Target, a bacterial FMN-binding protein: MEGLHDIPIHDVDLSKVSDGVYEGNYETFPVSVTVEVSVKNGEITEIRLIRHINGQGKEAESVIGEVVENQTLQVDTVSGATYSSKVILLAVEDALKKGLT

Starting design, a 75-residue minibinder: MSRAEMDRFAREFFTAALREIPNSEEIIVLAAEVMGIIRETGDKEKIKEIYRRVLGIVDSEEVKRLYEEFVRLTN

The two are predicted to dock like this:
């Protein structure tokens, strides 16, 4: 079965992301996530989970924390990442792309 | 029953189930499994098995009615 875990997450060059707060979302039934990503001086300073359908929990908090700590979407510190954590990463990717100029 | 119809039905079924138990990882995984079966094979008997598992998790007249409707439409 091909599914969500086979969808690549592309890193975004943060040096090319303008300072700002960007909203990103990603939906893949039955999970839907909307995040707010704050960028300042080429760094992600905060990721907020502002709306979700089946996209919260300890794994969501962990993956958000790892992105902010490591400044990359290529986080694989959680073995067997959950369905919702991957949707969160795709939503963050979507937000960062909106800051590219 | 076409794959498009099965897709729409599955979305209604799992929306109802997750309304009863929001954020249930067990139900989320079963939903993803059904969507995959519909996409790859359309195997109605495997889909029914998964729906029955959901009936073991949620106690909902709406979910039960939706399961019974699927069985009728795919008899």
């Amino acid at each position: 079965m091909e599914g969500l875990h086979d969808i690549p997450i592309h890193d975004v060059d943060l040096s090319k992301v303008s300072d700002g707060v960007y909203e990103g979302n990603y939906e893949t039934f039955p999970v839907s996530v909307t995040v707010e990503v704050s960028v300042k001086n080429g760094e992600i300073t905060e990721i907020r989970l502002i709306r979700h359908i089946n996209g919260q929990g300890k794994e969501a908090e962990s993956v958000i924390g790892e992105v902010v700590e490591n400044q990359t979407l290529q986080v694989d510190t959680v073995s067997g990442a959950t369905y919702s954590s991957k949707v969160i990463l795709l939503a963050v990717e979507d937000a960062l792309k909106k800051g590219l100029t | 029953m076409s794959r498009a119809e099965m897709d729409r039905f599955a979305r209604e079924f799992f929306t109802a189930a997750l309304r009863e138990i929001p954020n249930s990882e067990e139900i989320i995984v079963l939903a993803a499994e059904v969507m995959g079966i519909i996409r790859e094979t359309g195997d109605k008997e495997k889909i029914k098995e998964i729906y029955r598992r959901v009936l073991g998790i949620v106690d909902s007249e709406e979910v039960k009615r939706l399961y019974e409707e699927f069985v009728r439409l795919t008899n």

The binder's first two helices and the loop between them face the target's Met1, Phe29, Pro30 and Asn54, all in loops, and its helical Tyr83. Every structure here is computed, and every verdict on binding comes from a prediction rather than a measurement. Each round tests a binder substitution against the reference, the best design so far.

## Round 1: Arg11Leu

Arg11, in the binder's first helix, lies against target Phe29. How does Arg11Leu rate: helpful, harmful or neutral? Very harmful, by prediction. No reliable pose emerges, perhaps because leucine lacks arginine's reach and the positive charge that can favor an aromatic face.

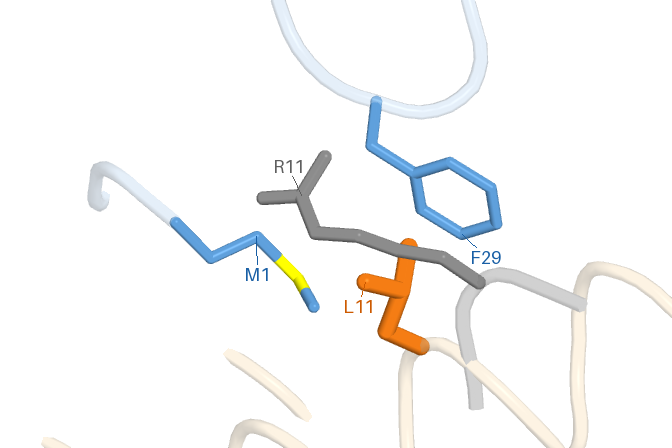
Arg11Leu near target Met1 and Phe29, with the old side chain gray, the new one orange and target residues blue. Only one of the repeated predictions is pictured each time, with dashes for its possible hydrogen bonds; a bond that most other predictions lack is treated as absent in the text.

## Round 2: Arg11Glu

Does Arg11Glu, reversing the charge beside target Phe29, help or hurt? It is predicted to hurt badly. The placement is again uncertain, suggesting that a polar side chain is not enough and that arginine's length or charge matters.

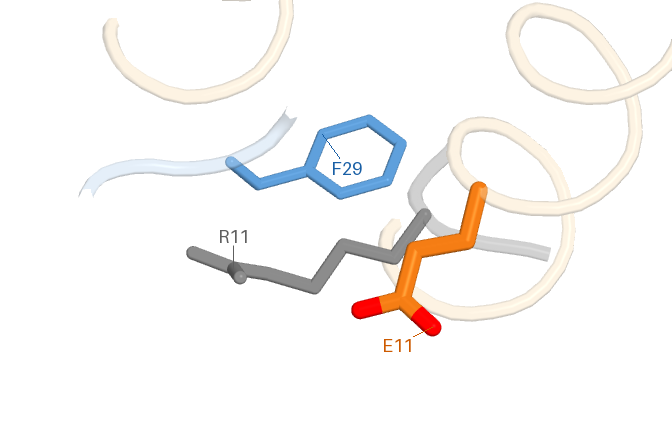
Arg11Glu beside target Phe29.

## Round 3: Leu18Tyr

Leu18, also in the first helix, touches target Pro30 and Asn54. Would you expect Leu18Tyr to loosen the binder's hold? Yes, the modelled hold loosens greatly. No dependable pose remains, possibly because the rigid ring and its hydroxyl suit this spot less than a compact hydrocarbon.

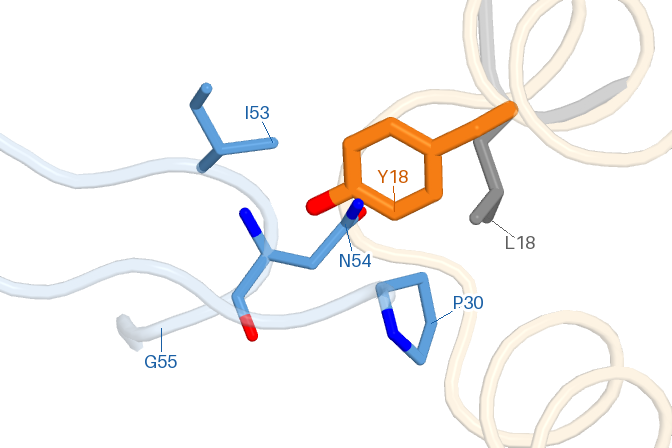
Leu18Tyr, laid onto the earlier pose, with target Pro30, Ile53, Asn54 and Gly55.

## Round 4: Phe14Tyr

Binder Phe14 rests on target Phe29. Is the Phe14Tyr variant a stronger binder than the reference, or a weaker one? A far weaker one, as predicted, with no clear placement. Only a hydroxyl is added, so this position may lack room or a partner for a polar group.

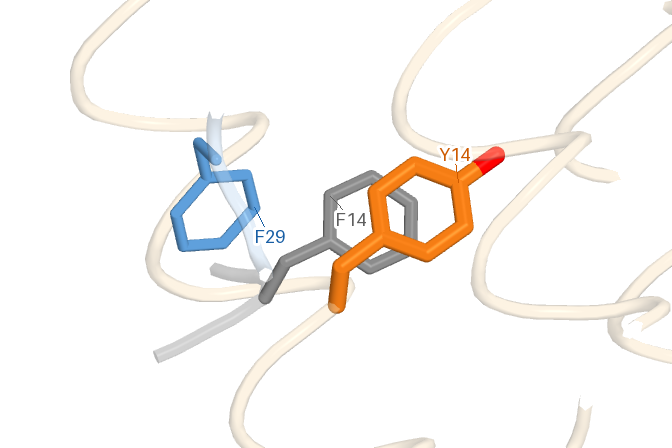
Phe14Tyr beside target Phe29.

## Round 5: Asn23Tyr

Asn23, in the binder's loop, makes a backbone hydrogen bond to target Asn54. Is Asn23Tyr helpful, harmful or neutral? Harmful, the prediction says, and the pose becomes doubtful. A backbone bond need not depend on the side chain, but a bulky ring might disturb the loop that presents it.

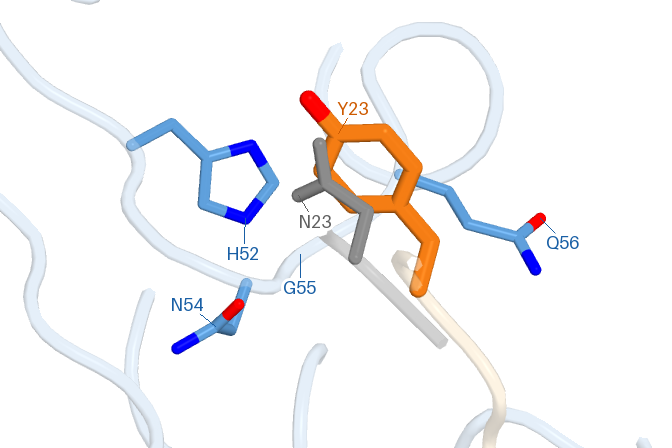
Asn23Tyr with target His52, Asn54, Gly55 and Gln56.

## Round 6: Ala32Leu

Ala32, in the binder's second helix, contacts target Tyr83. Does Ala32Leu help or hurt? It helps predicted binding. Leucine reaches both Pro30 and Tyr83, while binder Glu25 and Val29 also settle against Tyr83. The larger nonpolar side chain probably fills space that alanine leaves empty. This variant becomes the reference.

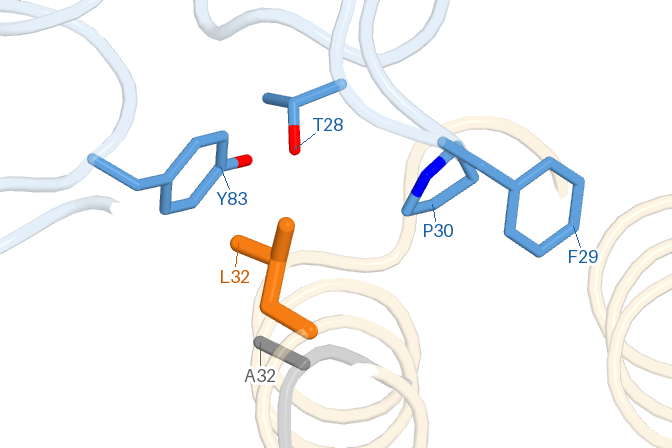
Ala32Leu with target Thr28, Phe29, Pro30 and Tyr83.

## Round 7: Asn23Phe

Binder Asn23 now hydrogen-bonds to the backbone of target Gly55. Should Asn23Phe loosen the hold? Yes, the computed hold loosens sharply, leaving no trustworthy pose. Phenylalanine's side chain cannot form that bond and, like tyrosine, may be too large here.

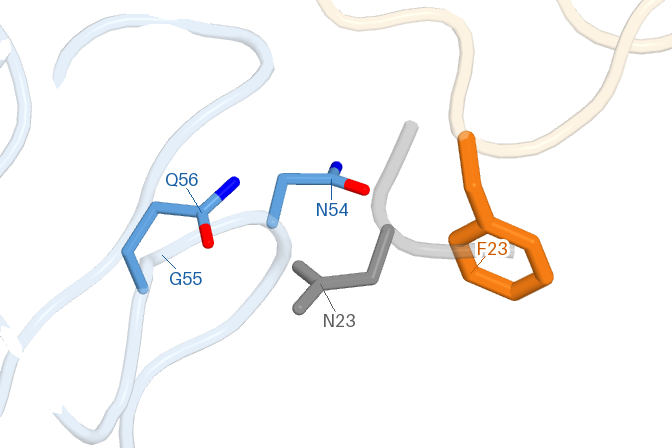
Asn23Phe with target Asn54, Gly55 and Gln56.

## Round 8: Leu18Tyr

With Leu32 in place, binder Leu18 touches target Pro30. Does Leu18Tyr make a stronger or a weaker binder in this setting? A much weaker one is predicted, again without a settled pose. Better packing elsewhere apparently does not offset a ring at this position.

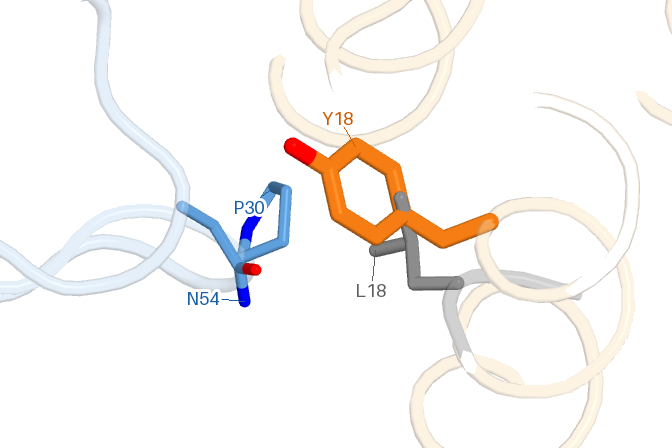
Leu18Tyr with target Pro30 and Asn54.

## Round 9: Glu40Val

Glu40, in the binder's second helix, only grazes target Met1. How would you rate Glu40Val? Neutral, by prediction. Valine meets target Glu2, but this seemingly peripheral contact brings no clear benefit, and the reference keeps Glu40.

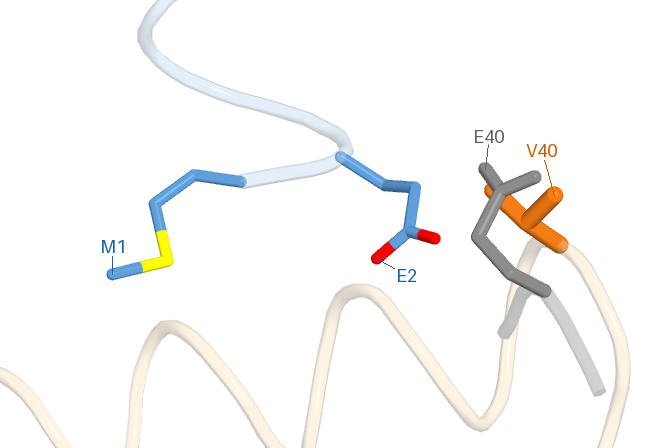
Glu40Val with target Met1 and Glu2.

## Round 10: Glu25Arg

Glu25, early in the binder's second helix, lies against target Gln56 and Tyr83. Does Glu25Arg help or hurt? The model says it helps. Arginine keeps the Gln56 contact, gives up Tyr83 and forms a salt bridge with target Glu59. Offering that acid a long, positive partner likely explains the gain. The reference now carries Arg25 and Leu32.

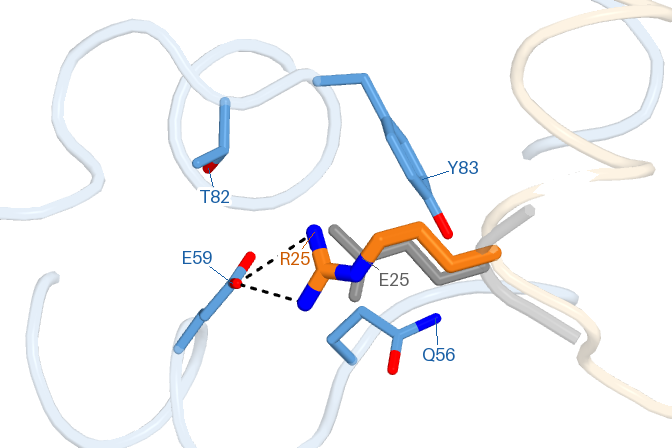
Glu25Arg with target Gln56, Glu59, Thr82 and Tyr83.

## Round 11: Ala10Trp

Ala10, in the binder's first helix, just brushes target Phe29. Would you expect Ala10Trp to loosen the hold? Yes, the predicted hold is far looser. Tryptophan reaches Phe29 and Pro30, but the binder shifts. Its Asn23 and Met35 pick up target Ile53 and Met1, respectively, while Leu18 loses Pro30, Asn23 loses its Gly55 bond and Arg25 leaves Gln56. The large ring seems to pry apart a better arrangement.

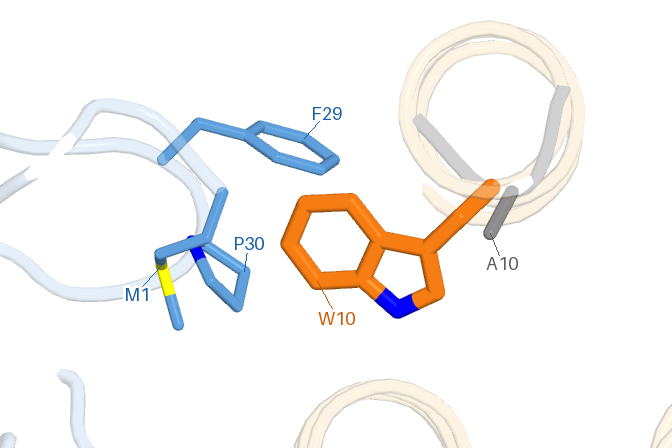
Ala10Trp with target Met1, Phe29 and Pro30, the old binder laid onto the new pose.

## Round 12: Leu32Met

Binder Leu32 now touches target Met1, Pro30 and Tyr83. Which describes the Leu32Met variant, stronger or weaker? Weaker, in the prediction. Methionine keeps Tyr83 and finds target Leu4 but loses Met1 and Pro30. Its flexible, unbranched chain probably fills the space less snugly.

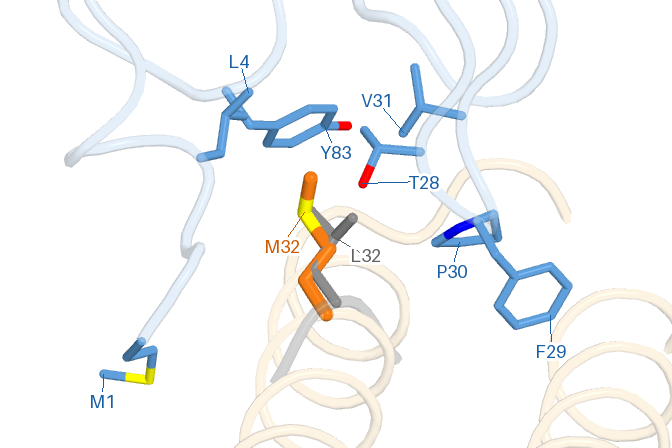
Leu32Met with target Met1, Leu4, Thr28, Phe29, Pro30, Val31 and Tyr83.

## Round 13: Asn23Phe

In this reference, binder Asn23 rests on target Asn54 and bonds to the Gly55 backbone. Is Asn23Phe helpful, harmful or neutral here? It is computed to be very harmful. Phenylalanine scarcely meets Asn54, the hydrogen bond is gone, and binder Arg25 loses its salt bridge to target Glu59. A poor fit in the loop appears to unsettle the neighboring helix.

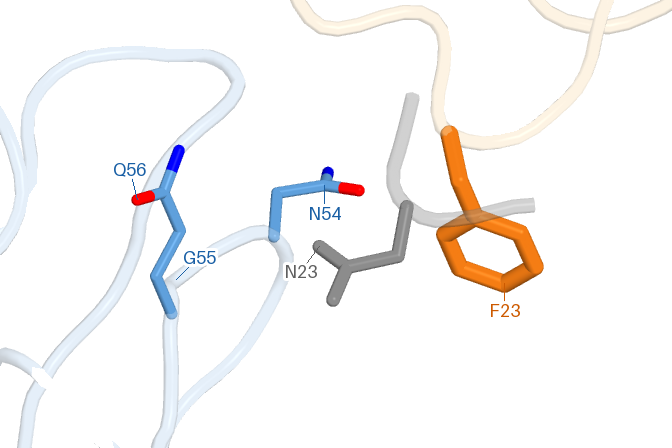
Asn23Phe beside target Asn54, Gly55 and Gln56.

## Round 14: Leu32Val

Does Leu32Val, shortening the side chain that meets target Met1, Pro30 and Tyr83, help or hurt? It hurts predicted binding severely. Valine loses all three and touches only target Leu4. It branches close to the backbone and is probably too short to span leucine's partners.

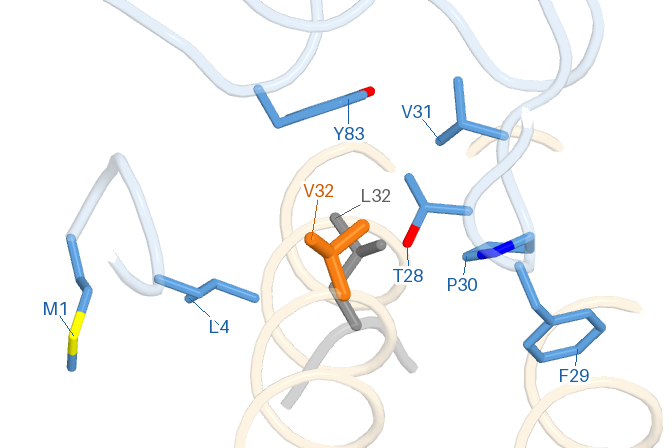
Leu32Val with target Met1, Leu4, Thr28, Phe29, Pro30, Val31 and Tyr83.

## Round 15: Thr15Tyr

Thr15, in the binder's first helix, makes only glancing contact with target Phe29. Would Thr15Tyr loosen the hold? Yes, the modelled hold loosens. Tyrosine makes fuller contact with Phe29, so the contacts do not explain the decline.

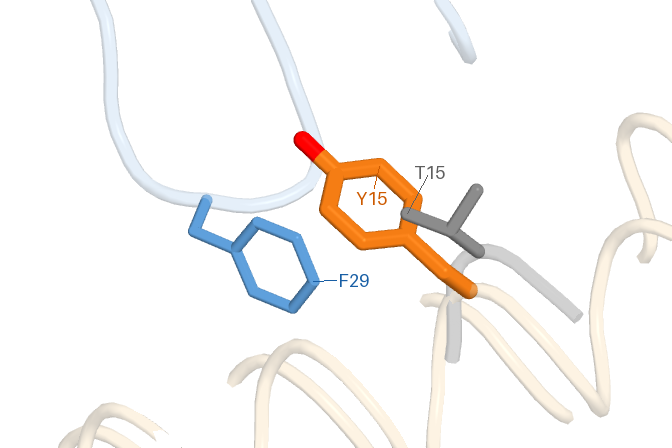
Thr15Tyr beside target Phe29.

## Round 16: Leu32Ala

Leu32Ala restores the original residue where leucine meets target Met1, Pro30 and Tyr83. Is the variant stronger or weaker? Far weaker, by prediction, with no convincing pose. Alanine presumably leaves a gap, though why the starting design holds a pose with it and this Arg25 version does not is unclear.

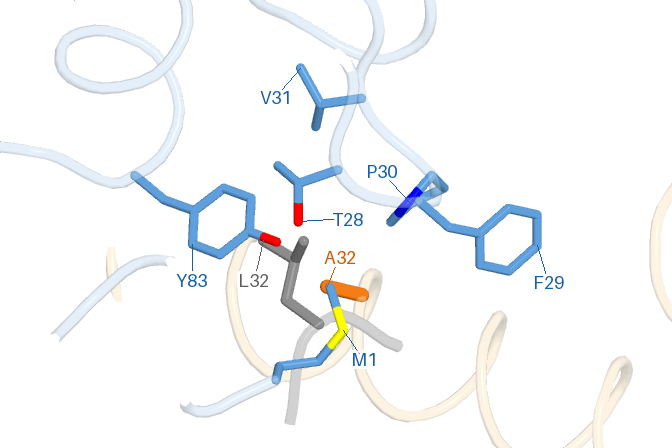
Leu32Ala with target Met1, Thr28, Phe29, Pro30, Val31 and Tyr83.

## Round 17: Leu18Gln

Binder Leu18 still leans on target Pro30. How does Leu18Gln rate? As strongly harmful in the model, which cannot place the binder reliably. Glutamine is near leucine's size but polar; taken with tyrosine, it suggests that Pro30 favors a compact, nonpolar neighbor.

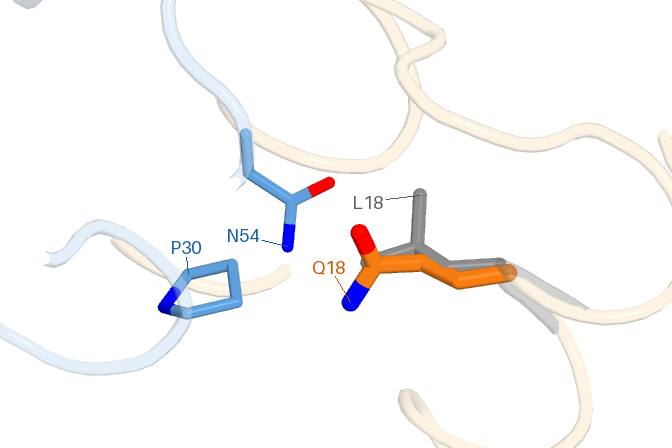
Leu18Gln, laid onto the earlier pose, with target Pro30 and Asn54.

## Round 18: Glu40Ser

Binder Glu40 now sits close to the like charge of target Glu2. Does Glu40Ser help or hurt? Neither; predicted binding is about the same. Serine touches Glu2 without the repulsion, which apparently costs little, perhaps because water screens it. Glu40 stays.

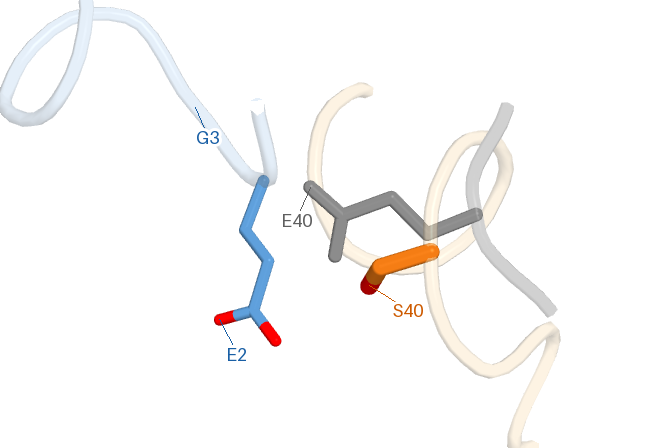
Glu40Ser with target Glu2 and Gly3.

## What the target favors

The best design carries Glu25Arg and Ala32Leu, has a confidently modelled interface and is predicted to bind far better than the start: MSRAEMDRFAREFFTAALREIPNSREIIVLALEVMGIIRETGDKEKIKEIYRRVLGIVDSEEVKRLYEEFVRLTN

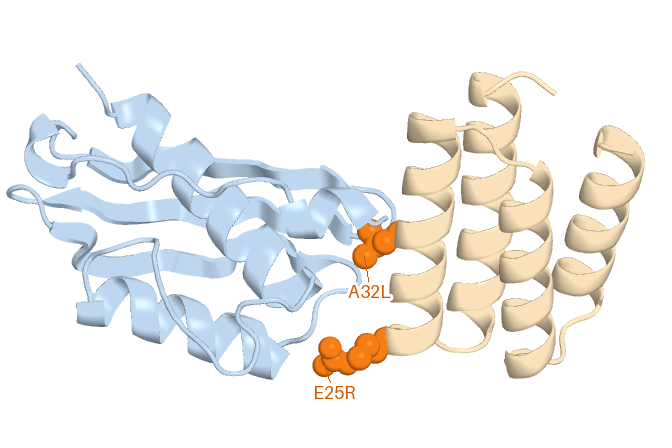
The final complex, with the target pale blue, the binder pale orange and the side chains that differ from the start as orange spheres.

The predictions favor close, mostly nonpolar packing around target Phe29, Pro30 and Tyr83. On the binder, that means the long, positive Arg11 and hydroxyl-free Phe14 against Phe29, Leu18 against Pro30, and Leu32 spanning Met1, Pro30 and Tyr83. Binder Ile28, Val29, Ala31 and Met35 complete this surface, though they are untested. Beside it, the predictions favor a small, polar Asn23 bonding to the target's Gly55 backbone and a positive Arg25 reaching target Glu59.

They disfavor aromatic rings at binder positions 10, 15, 18 and 23, added polar groups at 14 and 18, leucine or glutamate at 11, and shorter or unbranched side chains at 32. Position 40 accepts glutamate, valine or serine about equally. Extra contact alone is no guide: the predicted gains come where a side chain appears to fill a gap or pair a charge while leaving the main interface in place.